# Mutating a minibinder against a bacterial ArsR-type protein

The target is a bacterial protein containing an ArsR-type helix-turn-helix domain, a fold common among transcriptional regulators.

Target sequence: MYTTPDLQLIPETAAVFSNAARLGILERLMTGPCIVGDLVQSTGLEQAVISKQLGLLRSAGLLVCQAQGRCREYRLAHPEAVASALSALSILGEAVASNLRDCPKRTVRKTRTGQSSKEVLP

The site joins two helical stretches of the target. One carries E27, R28, M30 and T31, and the other runs from P79 and E80 through A83 and L86 to S90. Together they offer a largely nonpolar patch bordered by charges.

The binder began as a 64-residue design with two helices and a connecting loop.

Starting sequence: NERLRKLRGILRGAVDNLESVIGAVERGEAKQFEEPVSPIYQAFLRALLARRRAQYAAVDALLN

Co-folded model of the target and the binder:
Amino acid sequence: MYTTPDLQLIPETAAVFSNAARLGILERLMTGPCIVGDLVQSTGLEQAVISKQLGLLRSAGLLVCQAQGRCREYRLAHPEAVASALSALSILGEAVASNLRDCPKRTVRKTRTGQSSKEVLP
Amino acid sequence: NERLRKLRGILRGAVDNLESVIGAVERGEAKQFEEPVSPIYQAFLRALLARRRAQYAAVDALLN
Repeated sequence: MYTTPDLQLIPETAAVFSNAARLGILERLMTGPCIVGDLVQSTGLEQAVISKQLGLLRSAGLLVCQAQGRCREYRLAHPEAVASALSALSILGEAVASNLRDCPKRTVRKTRTGQSSKEVLP
Repeated sequence: NERLRKLRGILRGAVDNLESVIGAVERGEAKQFEEPVSPIYQAFLRALLARRRAQYAAVDALLN
């Protein structure tokens, strides 16, 4: 036995949390069930983007959905597990950020002339 | 700036929703959850609220 069974599940499960749109959807669902329209409003993303991410979350086993008239209502299948995972990732993220602030390992790059730049936002 | 105003509105909505949900959880009135919300879950919701409040304040400051 080369690895424990728990470790073999980690890469696939972690991939669920590696997308910003999916994280935003998960965060809204932590406050209760919702329909796609609620998610459009809370994230500012297009419905097609949200529908794709909901499909991926459902395929990953993290969502339950139920017909609500002509719409589907989504809720988290495992809300306590999702909360624990997000909390652990947040703790790790804070520890990593703190370490990077305290670590002076960046070499000084060549001086470059400043230029104005245009910011393009979606 | 229209993009910043849209973001501020999204953040305001998120803060309002979280405040409502956390309040309902504290009163034992959160019917959207089938079981009582664990301390870890409550801590997650509070941390998220704090983050959304900070984001709102930052965006609001840019608009004023």

Its first helix and loop met target T31, while its second helix covered M30 and reached E27. Nothing was assayed, so all structures and effects on binding here are a model's predictions. Each mutant was built on the best design so far, called the baseline, and compared with it.

## R3L + L48P

Two changes were made to the binder, R3L + L48P, and the predicted outcome for binding was a large decline. The mutant could not be placed reliably on the target. Binder R3 had only grazed target L121, whereas L48 had rested against target E27 from within the second helix. Proline lacks a backbone amide hydrogen and disrupts helices, making L48P the likelier cause.

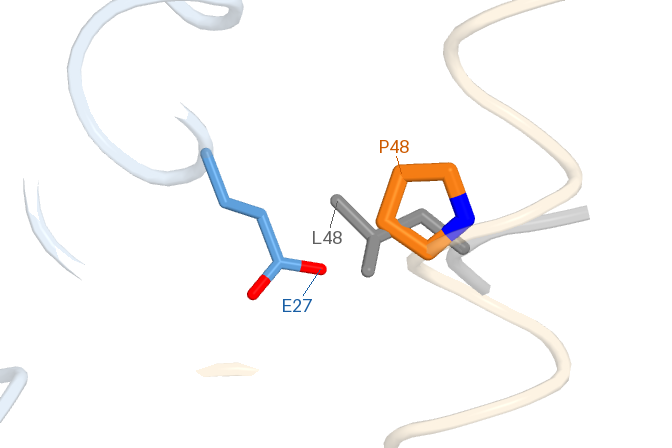
L48P is shown near target E27, with the old side chain gray, the new one orange and target residues blue. Throughout, dashed lines are the polar contacts of just the one model drawn; some don't hold up in repeat predictions, and the text doesn't count them.

## Q32P + E34P + Y41M + F44Y

For Q32P + E34P + Y41M + F44Y, predicted affinity fell far below the baseline, and no dependable complex emerged. Binder Q32 had hydrogen-bonded to the backbone of target T31, and Y41 to that of M30. Neither proline nor methionine can make those side-chain bonds. F44Y added a hydroxyl to a ring lying against nonpolar target M30 and L86, and E34P further constrained the loop. Any of these could have contributed.

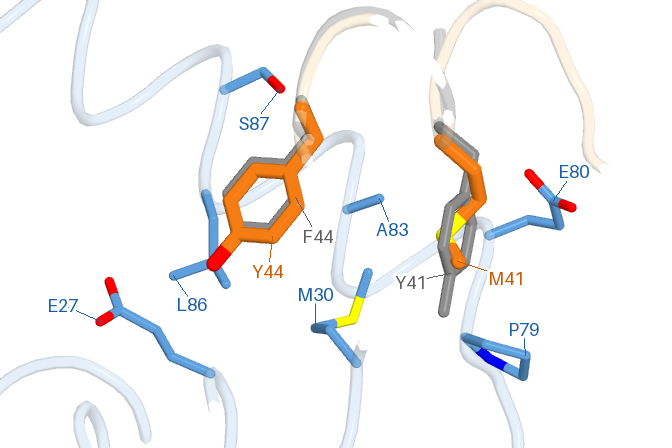
F44Y and Y41M are shown with target M30, P79, E80, A83 and L86.

## K6T + N17R + V21T + Y41Q

Where K6T + N17R + V21T + Y41Q were made, predicted affinity climbed, and this mutant became the baseline. Binder Q41 kept the tyrosine's hydrogen bond to the target M30 backbone but covered less surface, while neighboring I40 gained contact with target E80. Binder R17 lay against target R28 and T31, despite sharing a positive charge with R28. T21 still touched target T31, and T6 had no lasting contact. The gain could not be assigned to one mutation.

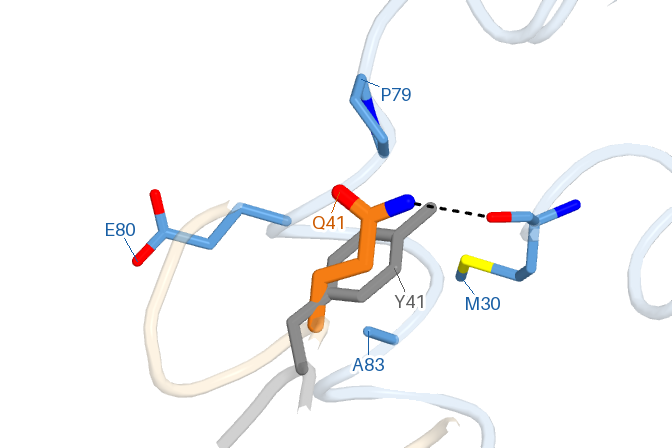
Y41Q is shown with target M30, P79, E80 and A83.

## L18F + E34D

Given L18F + E34D, the mutant was expected to fall far short of the baseline in binding. Binder F18 still touched target T31, and D34 formed a salt bridge with target R75, which E34 had only brushed. These contacts did not explain the loss. The larger ring may have crowded the binder's helices, but the lesson was that a new salt bridge does not guarantee a better design.

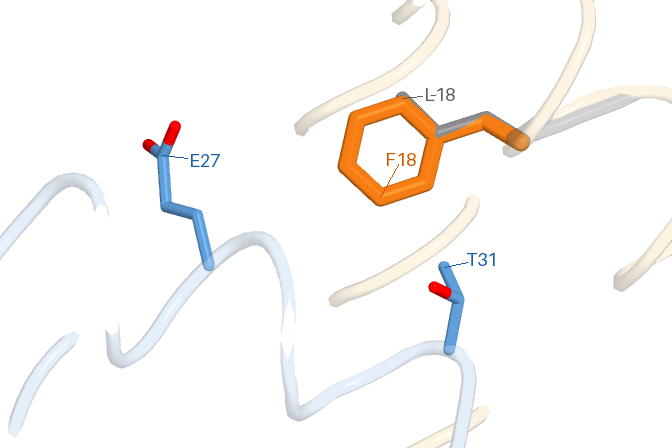
L18F is shown with target E27 and T31.

## R17E + I40V

The model estimated that R17E + I40V left binding about unchanged, so the baseline stayed. Binder E17 removed the like-charge pairing with target R28 but also lost contact with that residue. V40, one carbon smaller than isoleucine, still reached target E80, A83 and S84. Binder Q41 exchanged its hydrogen bond for contacts with target P79 and E80. Relieving an apparent repulsion brought no net benefit in this pair.

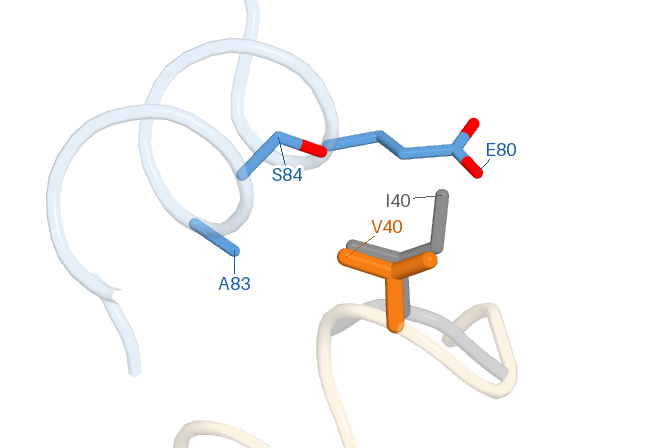
I40V is shown with target E80, A83 and S84.

## E34P + I40F

With E34P + I40F, the predicted outcome was a steep decline in binding. Binder P34 remained at the fringe of target R75. F40 kept target A83 and S84 but lost E80, as did binder S38, and binder Q41 lost its hydrogen bond. A bulky ring may have fitted poorly where isoleucine and valine had both sat, although the loop proline could also have been responsible.

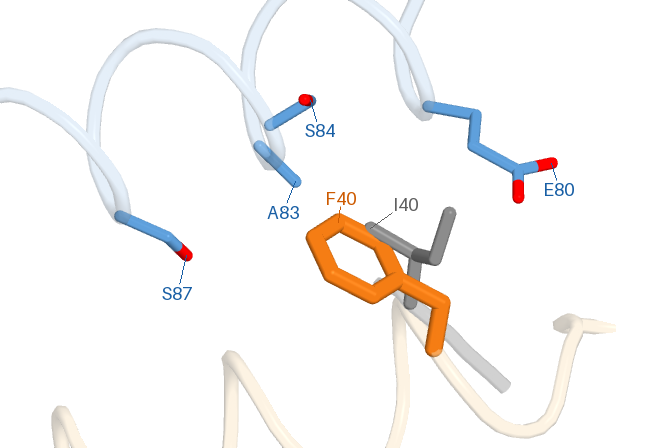
I40F is shown with target E80, A83, S84 and S87.

## S38H + F44L

For S38H + F44L, computed affinity dropped sharply. Binder H38 still met target E80, and L44 touched the same target residues as phenylalanine: M30, A83 and L86. Elsewhere, binder I40 lost target E80 and binder Q32 lost target P33. Touching the same neighbors need not mean filling the same space, so leucine may have left a gap. Histidine may also have been too large just ahead of the second helix.

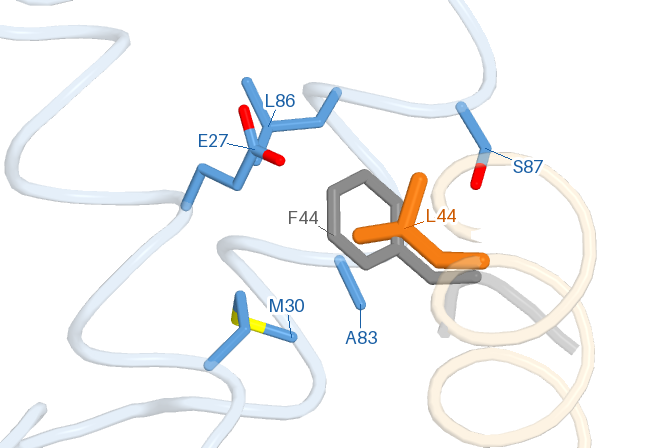
F44L is shown with target M30, A83 and L86.

## I10V + F33L

Where I10V + F33L were made, predicted affinity slid a long way. Binder position 10 was peripheral before and after. Binder F33 had spread across target M30, T31 and G32, but L33 reached only T31, and binder Q32 lost its hydrogen bond to that residue's backbone. The broad ring plausibly helped hold the loop against the target.

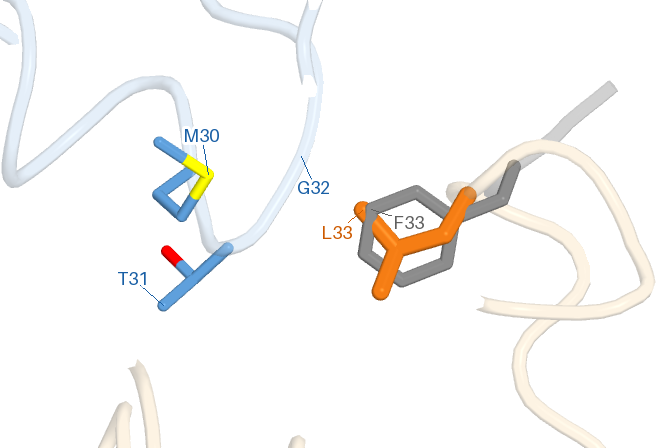
F33L is shown with target M30, T31 and G32.

## I10K + F33Y + S38F + F44I

Given I10K + F33Y + S38F + F44I, binding was expected to be far weaker than the baseline's, and the binder's position became uncertain. Both binder phenylalanines beside target M30 had been replaced, one by a more polar ring and one by a smaller, branched side chain. The small serine beside target E80 had become bulky, and position 10 had acquired a charge. Their effects could not be separated.

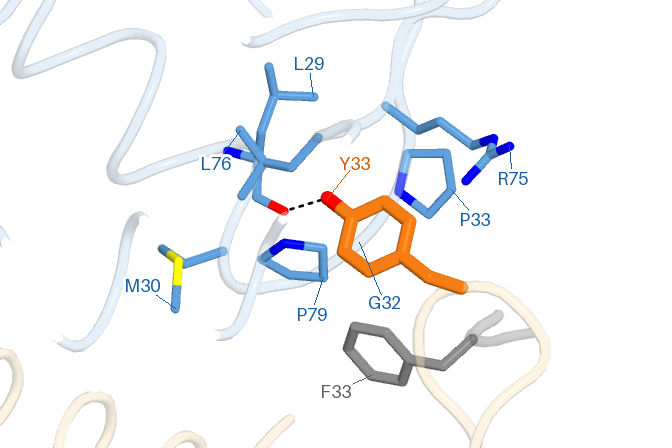
F33Y is shown with target M30, G32, P33, R75 and P79.

## I40P + R52Q

The model estimated that I40P + R52Q greatly diminished binding, and it found no convincing arrangement of the pair. Binder I40 had covered target E80, A83 and S84, which proline's compact ring would probably reach less well. Binder R52 had formed a salt bridge with target E27, something neutral glutamine cannot do.

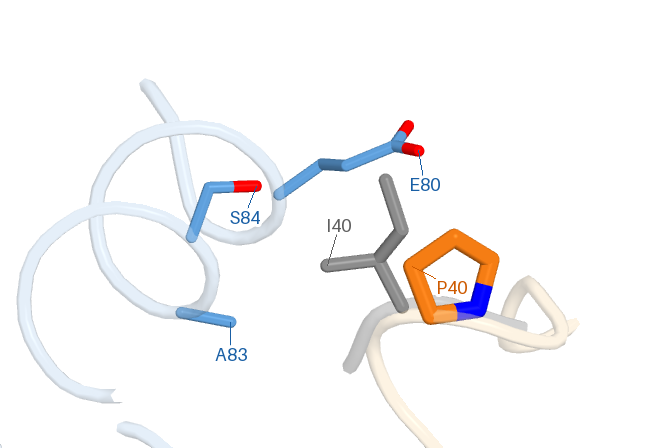
I40P is shown with target E80, A83 and S84.

## R17E + T21V

The next pair was R17E + T21V, and the predicted outcome was a decline in binding. Binder E17 and V21 both touched target T31, and the surrounding contacts shifted just as they had with R17E + I40V. Since that earlier mutant had held level, suspicion fell on T21V. Threonine resembles valine in shape, but its hydroxyl may better suit this polar spot. I40V could instead have masked a cost of R17E.

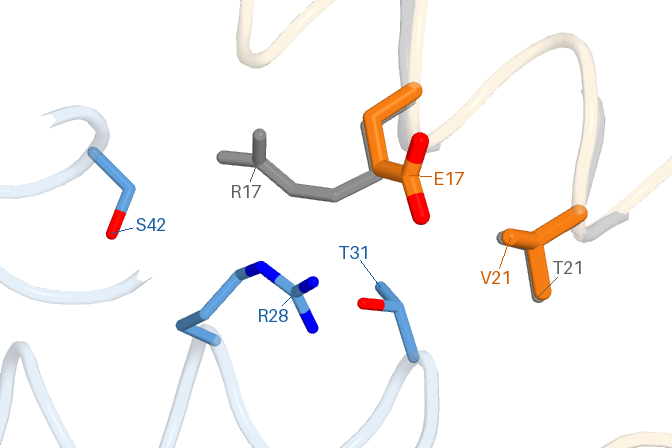
R17E and T21V are shown with target R28, T31 and S42.

## S38I + F44Y + L45A + R51P

For S38I + F44Y + L45A + R51P, predicted affinity fell drastically, with no trustworthy bound structure. Binder F44 and L45 had both covered target M30, so the mutations added polarity and removed nonpolar bulk at the same patch. S38I enlarged the residue beside target E80. Binder R51 had only skimmed target S90, but a proline there could have distorted the second helix.

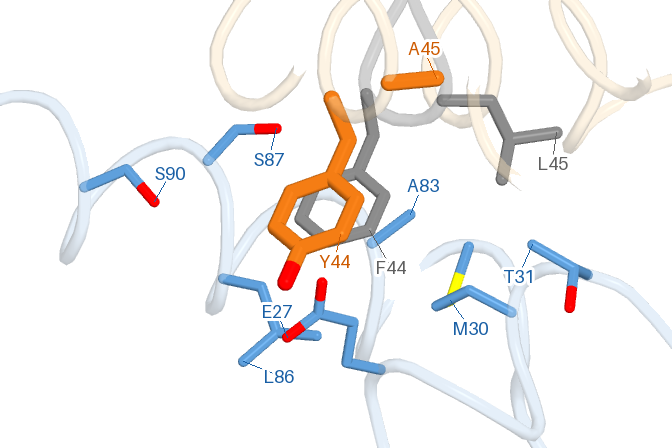
F44Y and L45A are shown with target M30, T31, A83 and L86.

## L48K + R52Q

Where L48K + R52Q were made, expected affinity plunged, and the binder found no well-defined seat. Binder L48 had lain against target E27, and R52 had paired with its charge. Moving the positive charge one helical turn, from 52 to 48, did not preserve the arrangement. E27 may favor a nonpolar neighbor along its side chain and a positive partner at its tip.

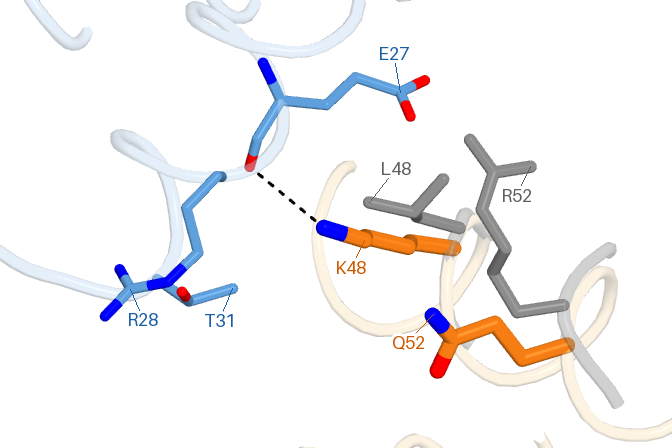
L48K and R52Q are shown with target E27, R28 and T31.

## I10D + F44V

Given I10D + F44V, the mutant was expected to bind far less well, and its placement was unreliable. Valine offers much less surface to target M30, A83 and L86 than binder F44 had. Binder I10 had made only glancing target contacts, but aspartate is a poor helix former and could have unsettled the binder's own fold.

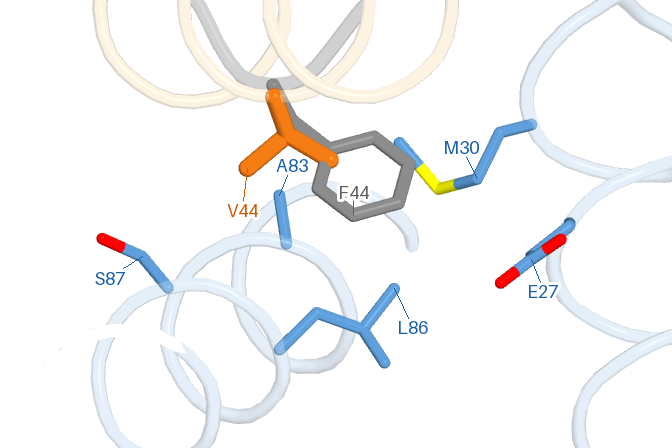
F44V is shown with target M30, A83 and L86.

## R17Q + L18V

The model estimated that R17Q + L18V made little difference to binding, and the baseline was retained. Binder Q17 kept contact with target R28 and T31, shed the positive charge and added a hydrogen bond to T31. The smaller V18 drew back from that same threonine. A gain and a loss may have cancelled, or both positions may simply have tolerated these changes.

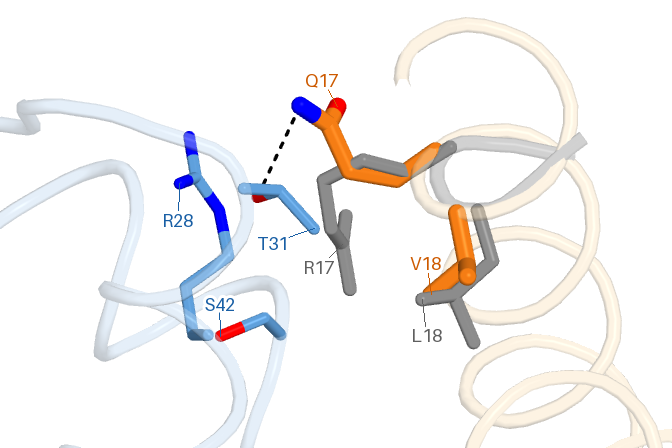
R17Q and L18V are shown with target R28, T31 and S42.

## Q42R + R52K

With Q42R + R52K, the predicted outcome was an improvement in binding, and both were carried forward. Binder K52 preserved the salt bridge with target E27, while position 42 had no persistent target contact before or after. Binder Q41 traded its hydrogen bond for contacts with target P79 and E80. That trade had also occurred in mutants that did not improve, so the contacts left the gain unexplained.

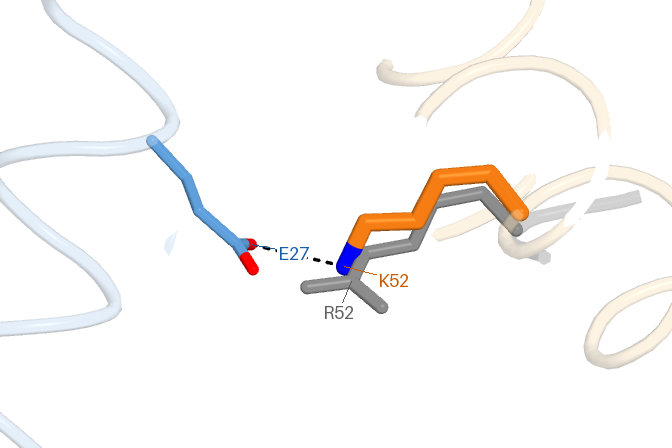
R52K is shown with target E27.

## V37P + L62A

For V37P + L62A, predicted affinity rose, making this the new baseline. Neither binder position touched the target consistently in either form. However, binder S38 gained a hydrogen bond to target E80, while binder E34 lost some contact with target R75. Proline at 37 may have stiffened the loop in a shape that positioned S38, though L62A could also have contributed.

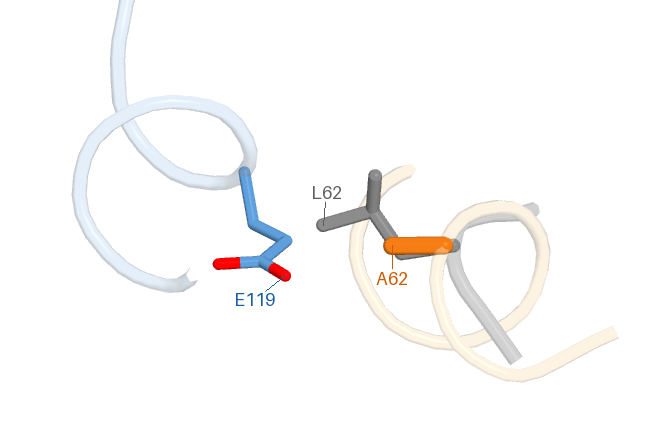
L62A is shown with target E119.

## R17Q + Q41Y

Where R17Q + Q41Y were made, predicted affinity slipped, and both were discarded. Binder Q17 hydrogen-bonded to target T31 but lost R28. Binder Y41 restored the bond to the target M30 backbone and reached A83, and binder S38 added a backbone bond to target E80, yet binder I40 lost E80. Since R17Q had been tolerated in another pair, tyrosine was the likelier cause, perhaps by crowding I40.

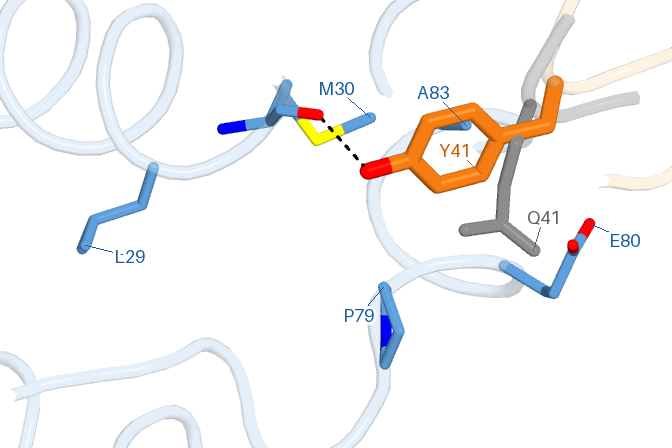
Q41Y is shown with target M30, P79, E80 and A83.

## The resulting design

The best design carried K6T + N17R + V21T + V37P + Y41Q + Q42R + R52K + L62A. It was predicted to bind far better than the starting design, with a confidently modelled interface.

Final sequence: NERLRTLRGILRGAVDRLESTIGAVERGEAKQFEEPPSPIQRAFLRALLARKRAQYAAVDAALN

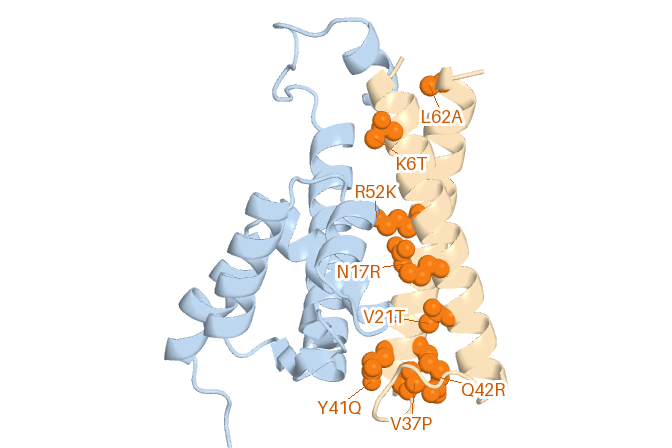
The whole final complex is shown with the target pale blue, the binder pale orange and side chains that differ from the start as orange spheres.

## What this target wants from a binder

Every mutant combined mutations, so the preferences at individual positions are inferences.

The predictions favor nonpolar cover for target M30, A83 and L86, supplied by binder F44 and, over M30, L45. Every mutant that replaced F44 fared far worse. Around target T31, they favor binder F33, the hydrogen-bonding Q32, threonine at 21 and a modest aliphatic residue at 18. Position 17 accepted arginine, glutamine or glutamate in some combinations.

Near target E80, the predictions favor a small hydrogen-bonding serine at binder 38, isoleucine or valine at 40, and glutamine over tyrosine at 41. At target E27, they favor leucine at binder 48 and a positive charge at 52. In the final design, binder R51 also formed a salt bridge with target E27, as binder E34 did with target R75.

The predictions argue against bulky residues at binder 18, 38 and 40, smaller or more polar replacements for F33 and F44, and a neutral residue at 52. Proline appeared in an improved design at loop position 37, but only in much poorer ones at 32, 34 or within the second helix.